Fitting a nanobody to a helical site on a RecA-dependent nuclease

A helical surface that mixes acidic, amide and hydrophobic side chains makes competing demands on a binder. Covering the hydrophobic groups is favorable, but any polar group covered along with them loses its water and needs a new partner. The recombination enhancement RecA-dependent nuclease presents such a site, and the binder here is a nanobody, a single antibody domain with three variable loops, CDR1 to CDR3, on a supporting framework. Every structure and effect on binding below comes from prediction, so each is a plausible guess rather than a measurement.

Target sequence: MATKAEKEWMNRVSEIGCIVCLNEYGEGSPAEMHHVNAHGMGLRSDNYSVIPLCPAHHRTGGHGVAVHAGKETWEKRFGYEIDLLEQVREILNA

Starting nanobody: DVQLQASGGGSVQAGGSLRLSCVASQNLSPNAVLGWYRQVPGSQRERVALIWRESTRYAGSVEGRFTISRDNAKNSIYLQMNNLKPEDSAVYYCRALGRRSYWGQGTQVTVSS

Backbone model:
Amino acid sequence: MATKAEKEWMNRVSEIGCIVCLNEYGEGSPAEMHHVNAHGMGLRSDNYSVIPLCPAHHRTGGHGVAVHAGKETWEKRFGYEIDLLEQVREILNA
Amino acid sequence: DVQLQASGGGSVQAGGSLRLSCVASQNLSPNAVLGWYRQVPGSQRERVALIWRESTRYAGSVEGRFTISRDNAKNSIYLQMNNLKPEDSAVYYCRALGRRSYWGQGTQVTVSS
Repeated sequence: MATKAEKEWMNRVSEIGCIVCLNEYGEGSPAEMHHVNAHGMGLRSDNYSVIPLCPAHHRTGGHGVAVHAGKETWEKRFGYEIDLLEQVREILNA
Repeated sequence: DVQLQASGGGSVQAGGSLRLSCVASQNLSPNAVLGWYRQVPGSQRERVALIWRESTRYAGSVEGRFTISRDNAKNSIYLQMNNLKPEDSAVYYCRALGRRSYWGQGTQVTVSS
């Protein structure tokens, strides 16, 4: 379960809106948290490695639209997860 | 893909001013995070100033002295550095961060006491 600090971080992340919609269309949309680098790693850093994705870009949009429907094709189209994660982190530090 | 060309560094006496420029080879997304970072040999690259849309943030050590700005028509990012101190001496790198992360090659700033 996320700590208070991690919950506050994830709330700030969600306020950006979908990072793909932001980059492609200029405005974020209501977003879910997508964990970058899969679970099972060191727990302290896991909940800070999140990017905000709308349901379509996260899970429901199909191949080439949702990251869960094909990460390689998604990354070619929308950017690497690690770059988007860094973008989110720097947005919150700006 | 995107090339960032940093310039404007040089040598200056303490208390002086410099203006760094960074020009992108292609249009930068208005929603990309743009920034200036610096590195002293033997240390990690550190954040100096960020701009995202109308929001700016500065390292505490430079706040009030440095100003980041962008000119979307010229695909350029600027760092105005006033009241320079010897501890500001470093290589300064610009960065554009959106779908991809791009770094400029760096420009040396040397501040003499």

Residues are numbered sequentially along each chain, not by an antibody convention. The site takes in the target's Leu22 to Gly26 and much of the stretch from Arg77 to Ala94. Each round makes one or more replacements in the nanobody and compares the result with the working design, the best one so far.

The first round combines L97I, R99G and R100K in CDR3. Leu97 lies against the target's Glu86, Gln87 and Glu90, Arg99 pairs with its Glu24 and touches Phe78, and Arg100 rests on its Tyr80. The variant comes out behind in the prediction. Ile97 no longer reaches Glu86, Gly99 offers only a backbone hydrogen bond to Gln87, and Lys100 finds no steady partner. The lost salt bridge is a plausible cause, but the three effects cannot be separated.

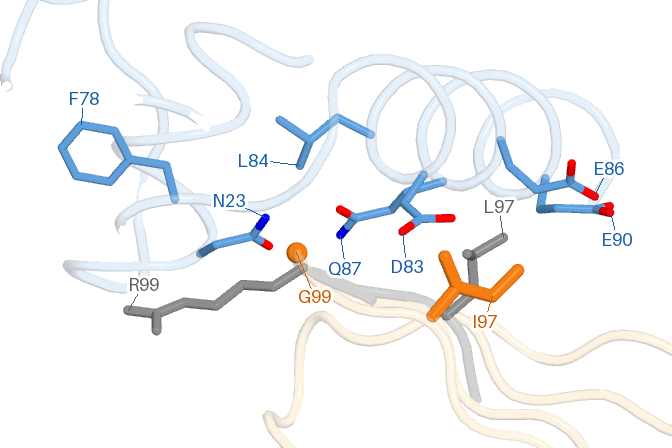
R99G and L97I near the target's Phe78, Glu86, Gln87 and Glu90, with old side chains gray, new ones orange and target residues blue. Here and below, any dashes link polar atoms that lie close in one sampled model; the description keeps to bonds found in a majority of the models.

Round two makes N31I and V33F in CDR1, with L50M in CDR2. Asn31 touches the target's Leu22 and bonds through its backbone to Gln87, Val33 sits against Glu90 and Ile91, and Leu50 covers Asn93 and Ala94. Predicted affinity falls sharply, and the nanobody has no reliable placement. Phenylalanine may crowd a space that suits valine, though either other replacement could be responsible.

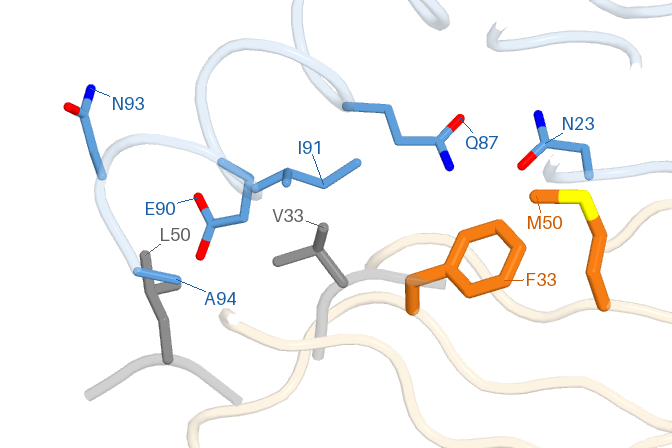
V33F and L50M beside the target's Glu90, Ile91, Asn93 and Ala94.

Next come L50V, W52V and R100L, at residues that meet the target's Asn93 and Ala94, Ile91, and Tyr80, respectively. This combination lands far behind in the prediction, with its position on the target uncertain. Shrinking two CDR2 side chains may leave the end of the helix poorly covered, but no single replacement can be blamed.

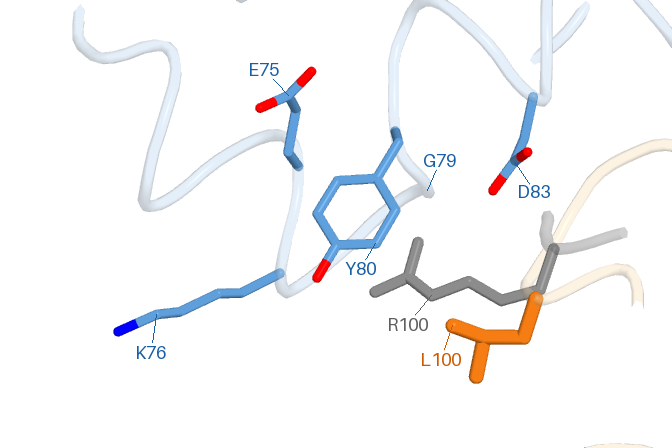
R100L, laid onto the earlier design's pose, near the target's Gly79, Tyr80 and Asp83.

Round four tests V33E alone, at the valine facing the target's Glu90 and Ile91. Predicted affinity falls, and no convincing complex forms. A carboxylate here would probably be repelled by Glu90 and be a poor neighbor for the hydrophobic Ile91.

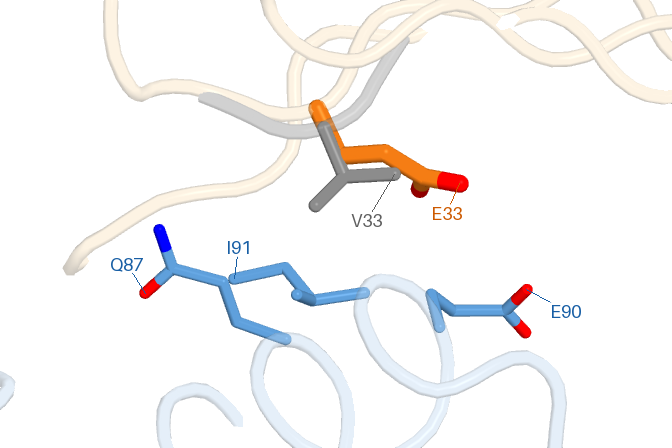
V33E with the target's Gln87, Glu90 and Ile91.

S101G removes a CDR3 side chain that only grazes the target's Asp83. The prediction puts the variant far behind and cannot place it with confidence. So light a contact does not explain the loss. Glycine allows more backbone conformations than serine and may loosen the loop.

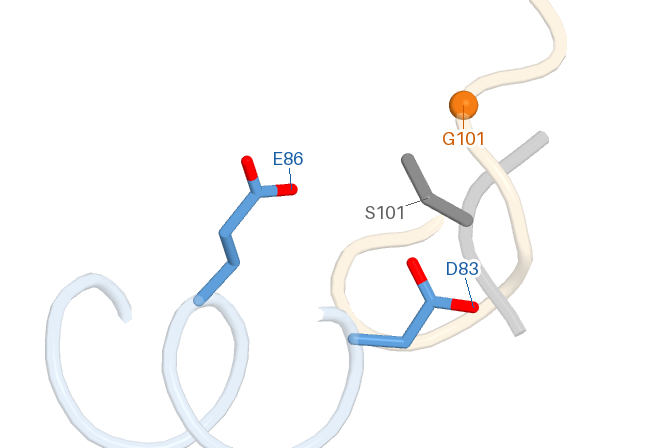
S101G, laid onto the earlier design's pose, near the target's Asp83 and Glu86.

In round six, W52R exchanges the aromatic ring lying on the target's Ile91 for a flexible, charged chain. Predicted affinity drops, and the binding arrangement becomes uncertain. Although the site has several acids, this particular spot seems to prefer a broad nonpolar face.

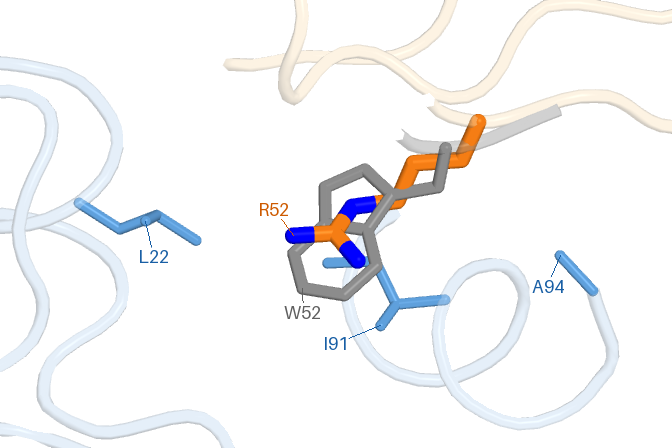
W52R among the target's Leu22, Ile91 and Ala94.

R99Y replaces the CDR3 arginine that pairs with the target's Glu24 and touches Phe78. It comes out behind in the prediction. Tyr99 keeps the contact with Phe78 and adds Gly79, but the salt bridge is gone. The ring contact apparently does not repay the lost charge pair.

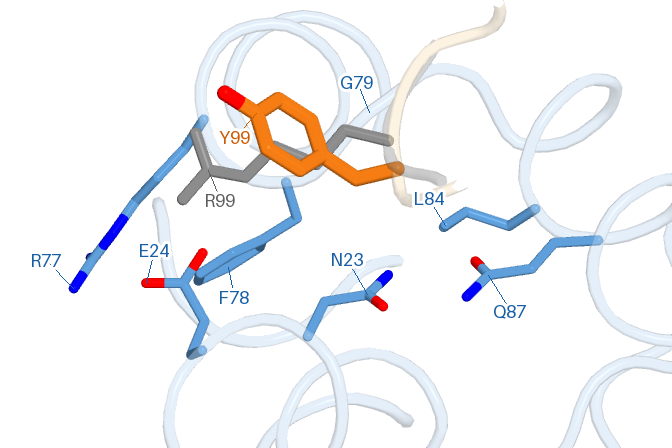
R99Y near the target's Glu24, Phe78 and Gly79.

Round eight makes R57Y in CDR2, where the arginine donates a hydrogen bond to the backbone of the target's Asn93 and touches Ala94. Predicted affinity rises, and Tyr57 enters the working design. The ring lies against both residues, while the arginine's bond and one from the nanobody's Ser55 to the Ala94 backbone disappear. Exposed hydrogen bonds compete with water, so covering this surface may be worth more than bonding to it.

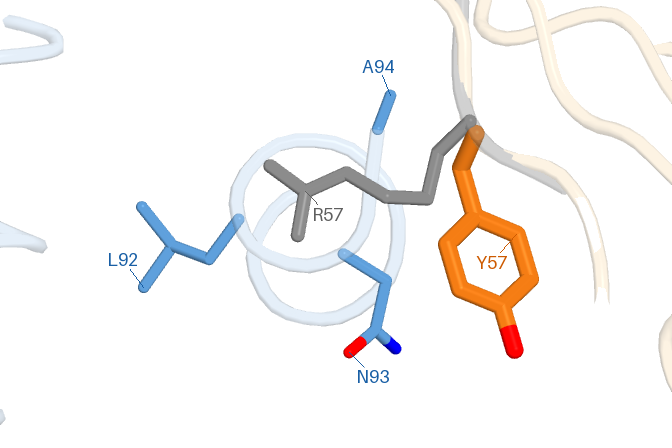
R57Y beside the target's Leu92, Asn93 and Ala94.

R99F follows. In the working design, Arg99 now bonds to the backbone of the target's Arg77 as well as meeting Glu24 and Phe78. The prediction places the variant behind. Phe99 settles against Phe78 and Gly79 much as tyrosine does. Since both rings lose, the missing arginine interactions are a likelier cause than tyrosine's hydroxyl.

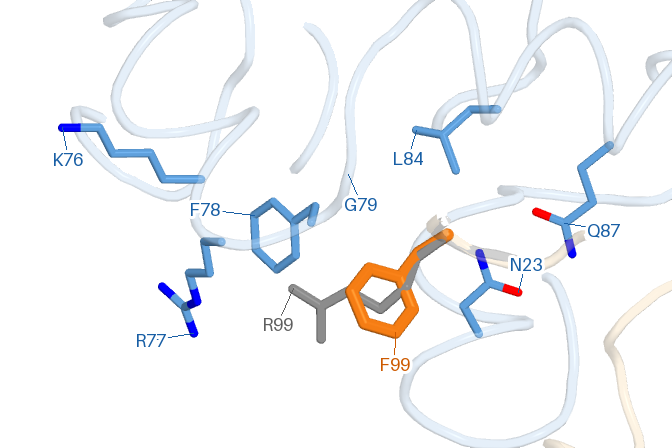
R99F near the target's Arg77, Phe78 and Gly79.

Round ten makes N31T at the CDR1 residue that touches the target's Leu22 and bonds through its backbone to Gln87. The variant comes out ahead in the prediction and becomes the working design. Thr31 preserves both interactions and adds a hydrogen bond to Asn23. Threonine carries both a methyl and a hydroxyl, which probably suits a spot where leucine adjoins asparagine.

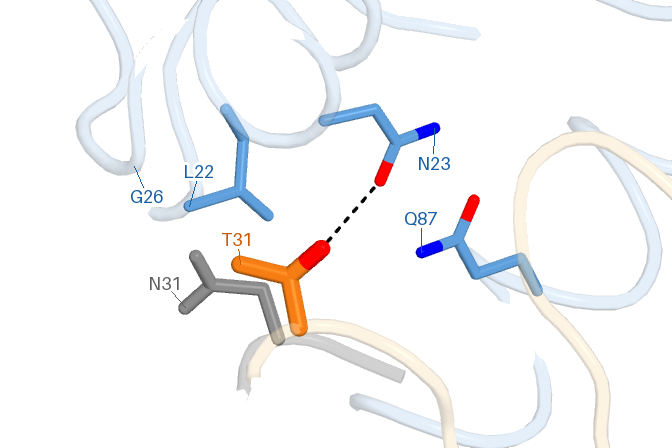
N31T with the target's Leu22, Asn23, Gly26 and Gln87.

L97F enlarges the CDR3 side chain resting on the target's Glu86, Gln87 and Glu90. Predicted affinity falls. Phe97 touches the same residues, but the nanobody's nearby Arg95 loses its salt bridge to Glu90. The ring seems to disturb a neighbor without gaining a new partner.

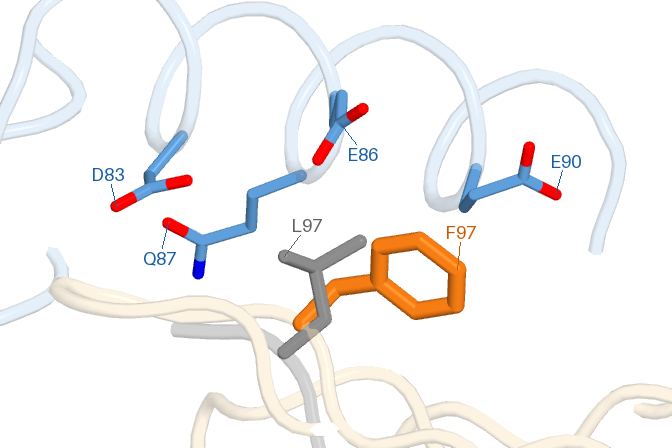
L97F against the target's Asp83, Glu86, Gln87 and Glu90.

Round twelve combines W52Y, R95Y and G98F. Trp52 covers the target's Ile91, Arg95 forms salt bridges with Glu86 and Glu90, and Gly98 brushes Asn23, Asp83, Leu84 and Gln87. There is a large fall in predicted affinity. Tyr52 keeps the Ile91 contact and Phe98 leans on Asn23, but Tyr95 hardly reaches either glutamate. That makes position 95 a suspect, although this round does not isolate it.

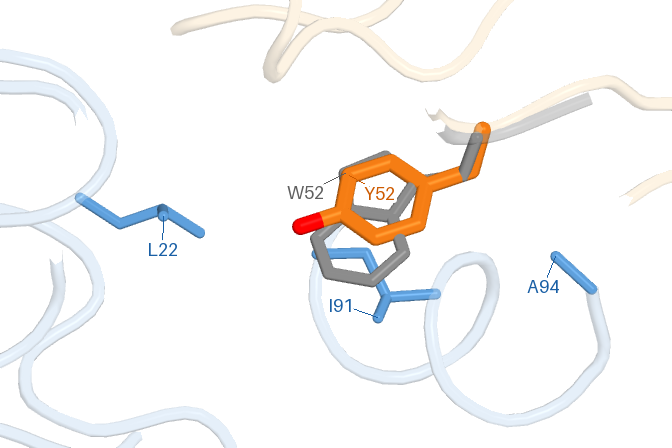
W52Y among the target's Leu22, Ile91 and Ala94.

R95F, made alone, puts a nonpolar ring in place of the arginine bridging the target's Glu86 and Glu90. The variant finishes far behind in the prediction, with no dependable position on the target. Phenylalanine offers the carboxylates neither a positive charge nor a side-chain hydrogen bond, which may account for the loss.

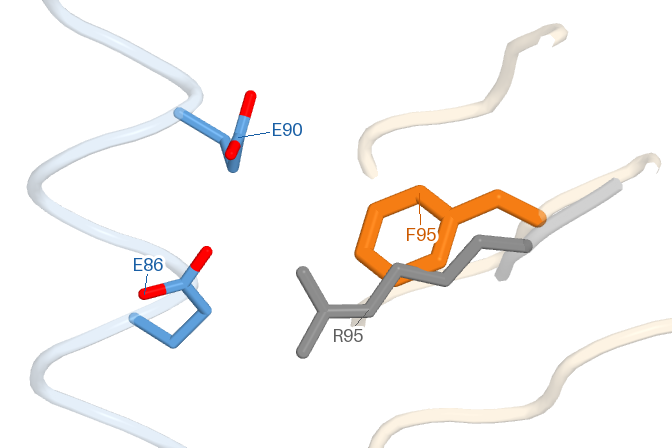
R95F facing the target's Glu86 and Glu90.

Round fourteen tries R95Y alone, replacing the same salt bridges with a ring that bears a hydroxyl. Predicted affinity falls steeply, and the placement is again uncertain. In these surroundings, the hydroxyl appears insufficient to stand in for arginine. This replacement could by itself account for the result of round twelve.

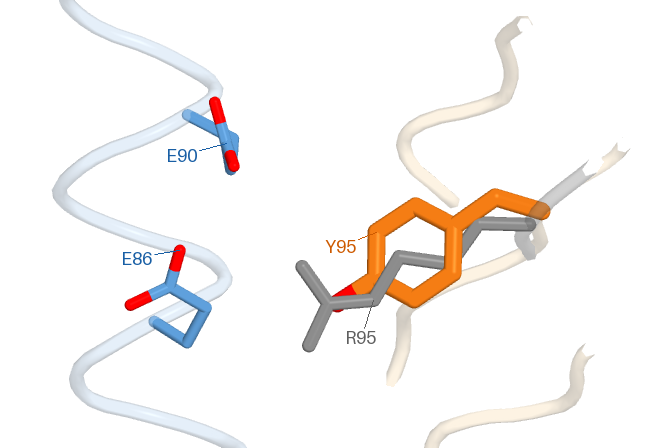
R95Y facing the target's Glu86 and Glu90.

G98F is now tested singly, at the glycine lying loosely over the target's Asn23, Asp83, Leu84 and Gln87. Predicted affinity is essentially unchanged, and the working design keeps its glycine. Phe98 and the nanobody's Arg99 both come to touch Asn23. Thr31 gives up its hydrogen bonds and meets Gly26, while Arg99 trades its bond to Arg77 for a backbone bond to Gln87. There seems to be room for a large side chain, with gains and losses roughly cancelling.

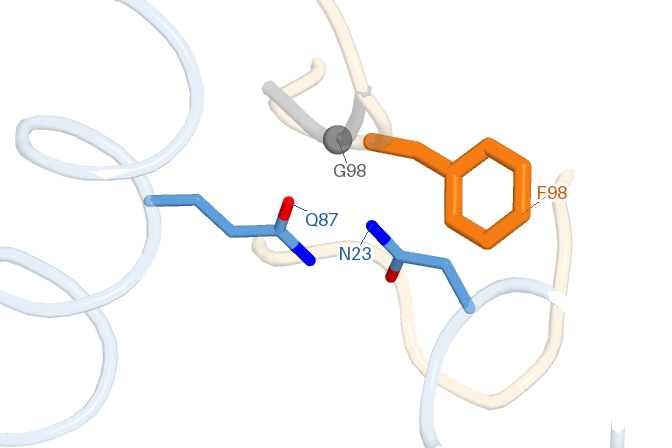
G98F beside the target's Asn23 and Gln87.

Round sixteen joins W52Y, R95Y and L97I. The outgoing tryptophan covers the target's Ile91, the arginine pairs with Glu86 and Glu90, and the leucine touches those glutamates and Gln87. The set comes out ahead in the prediction, and all three replacements are carried forward.

Tyr52 stays on Ile91, while Tyr95 now hydrogen-bonds to Glu86 and lies against Glu90. Ile97 extends its contacts to Asp83, which also gains a hydrogen bond from the nanobody's Ser101. Since R95Y alone is strongly disfavored, its effect evidently depends on its companions. Isoleucine's different branching may let the ring settle, but Tyr52 could contribute too, and neither is tested alone.

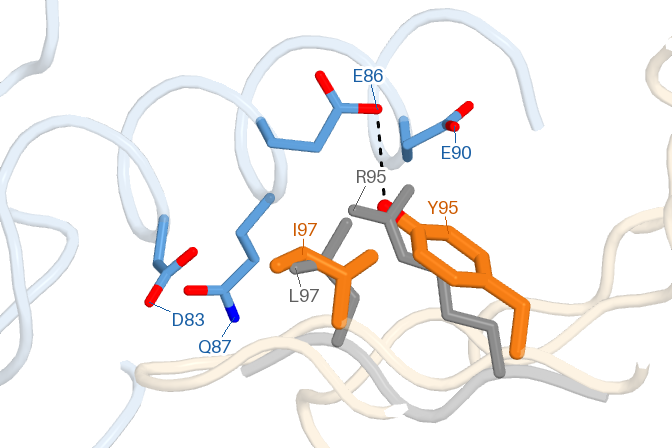
L97I and R95Y against the target's Asp83, Glu86, Gln87 and Glu90.

G98R adds a long, basic side chain where glycine now skims the target's Asp83, Leu84 and Gln87. Predicted affinity rises, so Arg98 joins the working design. It lies along Asn23 and donates a hydrogen bond to that residue's backbone. The nanobody's Arg99 gains a backbone bond to Gln87, Arg100 meets Asp83, and Thr31 meets Gly26, while Thr31 and Tyr95 lose their hydrogen bonds. Phenylalanine also reaches Asn23, without benefit in an earlier design, so the gain may come from arginine's hydrogen bond or its charge near an acidic surface.

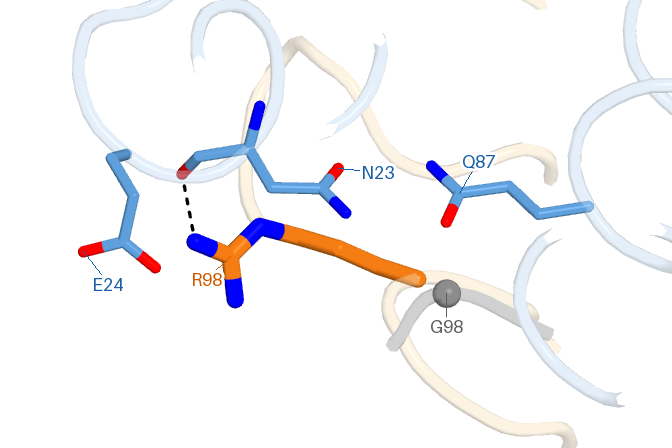
G98R near the target's Asn23, Glu24 and Gln87.

Y52I substitutes a branched aliphatic side chain for the ring on the target's Ile91. The variant falls far behind in the prediction, and no trustworthy complex emerges. Hydrophobicity alone seems insufficient here: tryptophan and tyrosine both hold the contact, whereas no variant with valine, arginine or isoleucine is placed reliably.

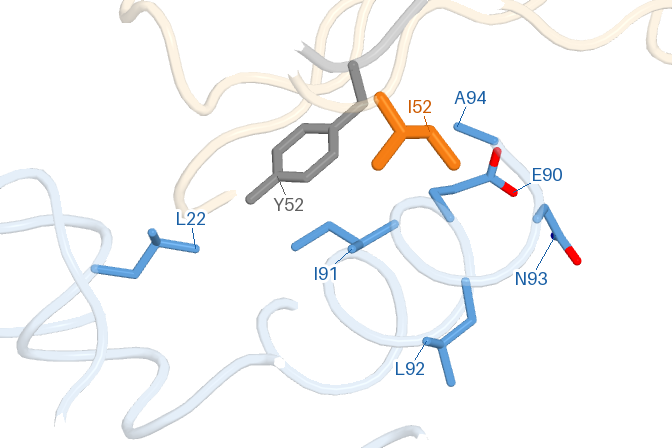
Y52I, laid onto the earlier design's pose, near the target's Leu22, Ile91 and Ala94.

The best design overall is the one from round seventeen, carrying N31T, W52Y, R57Y, R95Y, L97I and G98R. It comes out far ahead of the starting nanobody in the prediction, and its interface is modelled with confidence.

Final nanobody: DVQLQASGGGSVQAGGSLRLSCVASQNLSPTAVLGWYRQVPGSQRERVALIYRESTYYAGSVEGRFTISRDNAKNSIYLQMNNLKPEDSAVYYCYAIRRRSYWGQGTQVTVSS

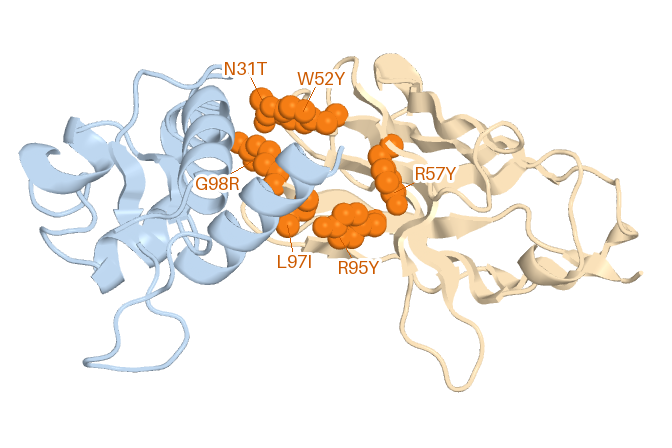
The whole final complex, with the target pale blue, the nanobody pale orange and side chains that differ from the start as orange spheres.

Along the target's last helix, the predictions favor close coverage by rings and compact hydrophobic groups: an aromatic at nanobody position 52 over Ile91, tyrosine at 57 over Ala94, and the retained Val33 and Leu50 alongside. The target's Glu90 keeps polar partners in the framework residues Tyr37 and Arg47, neither of which is varied. Facing Glu86 and Glu90, position 95 suits arginine, or tyrosine when accompanied by Ile97 and Tyr52.

Around the target's Leu22 to Gly26, the predictions favor more polar chemistry: threonine at nanobody position 31 beside Leu22, arginine at 98 for the Asn23 backbone, and arginine at 99 for Glu24. They disfavor an acid at 33, a nonaromatic side chain at 52, a lone aromatic replacement at 95, phenylalanine at 97, rings at 99 and glycine at 101.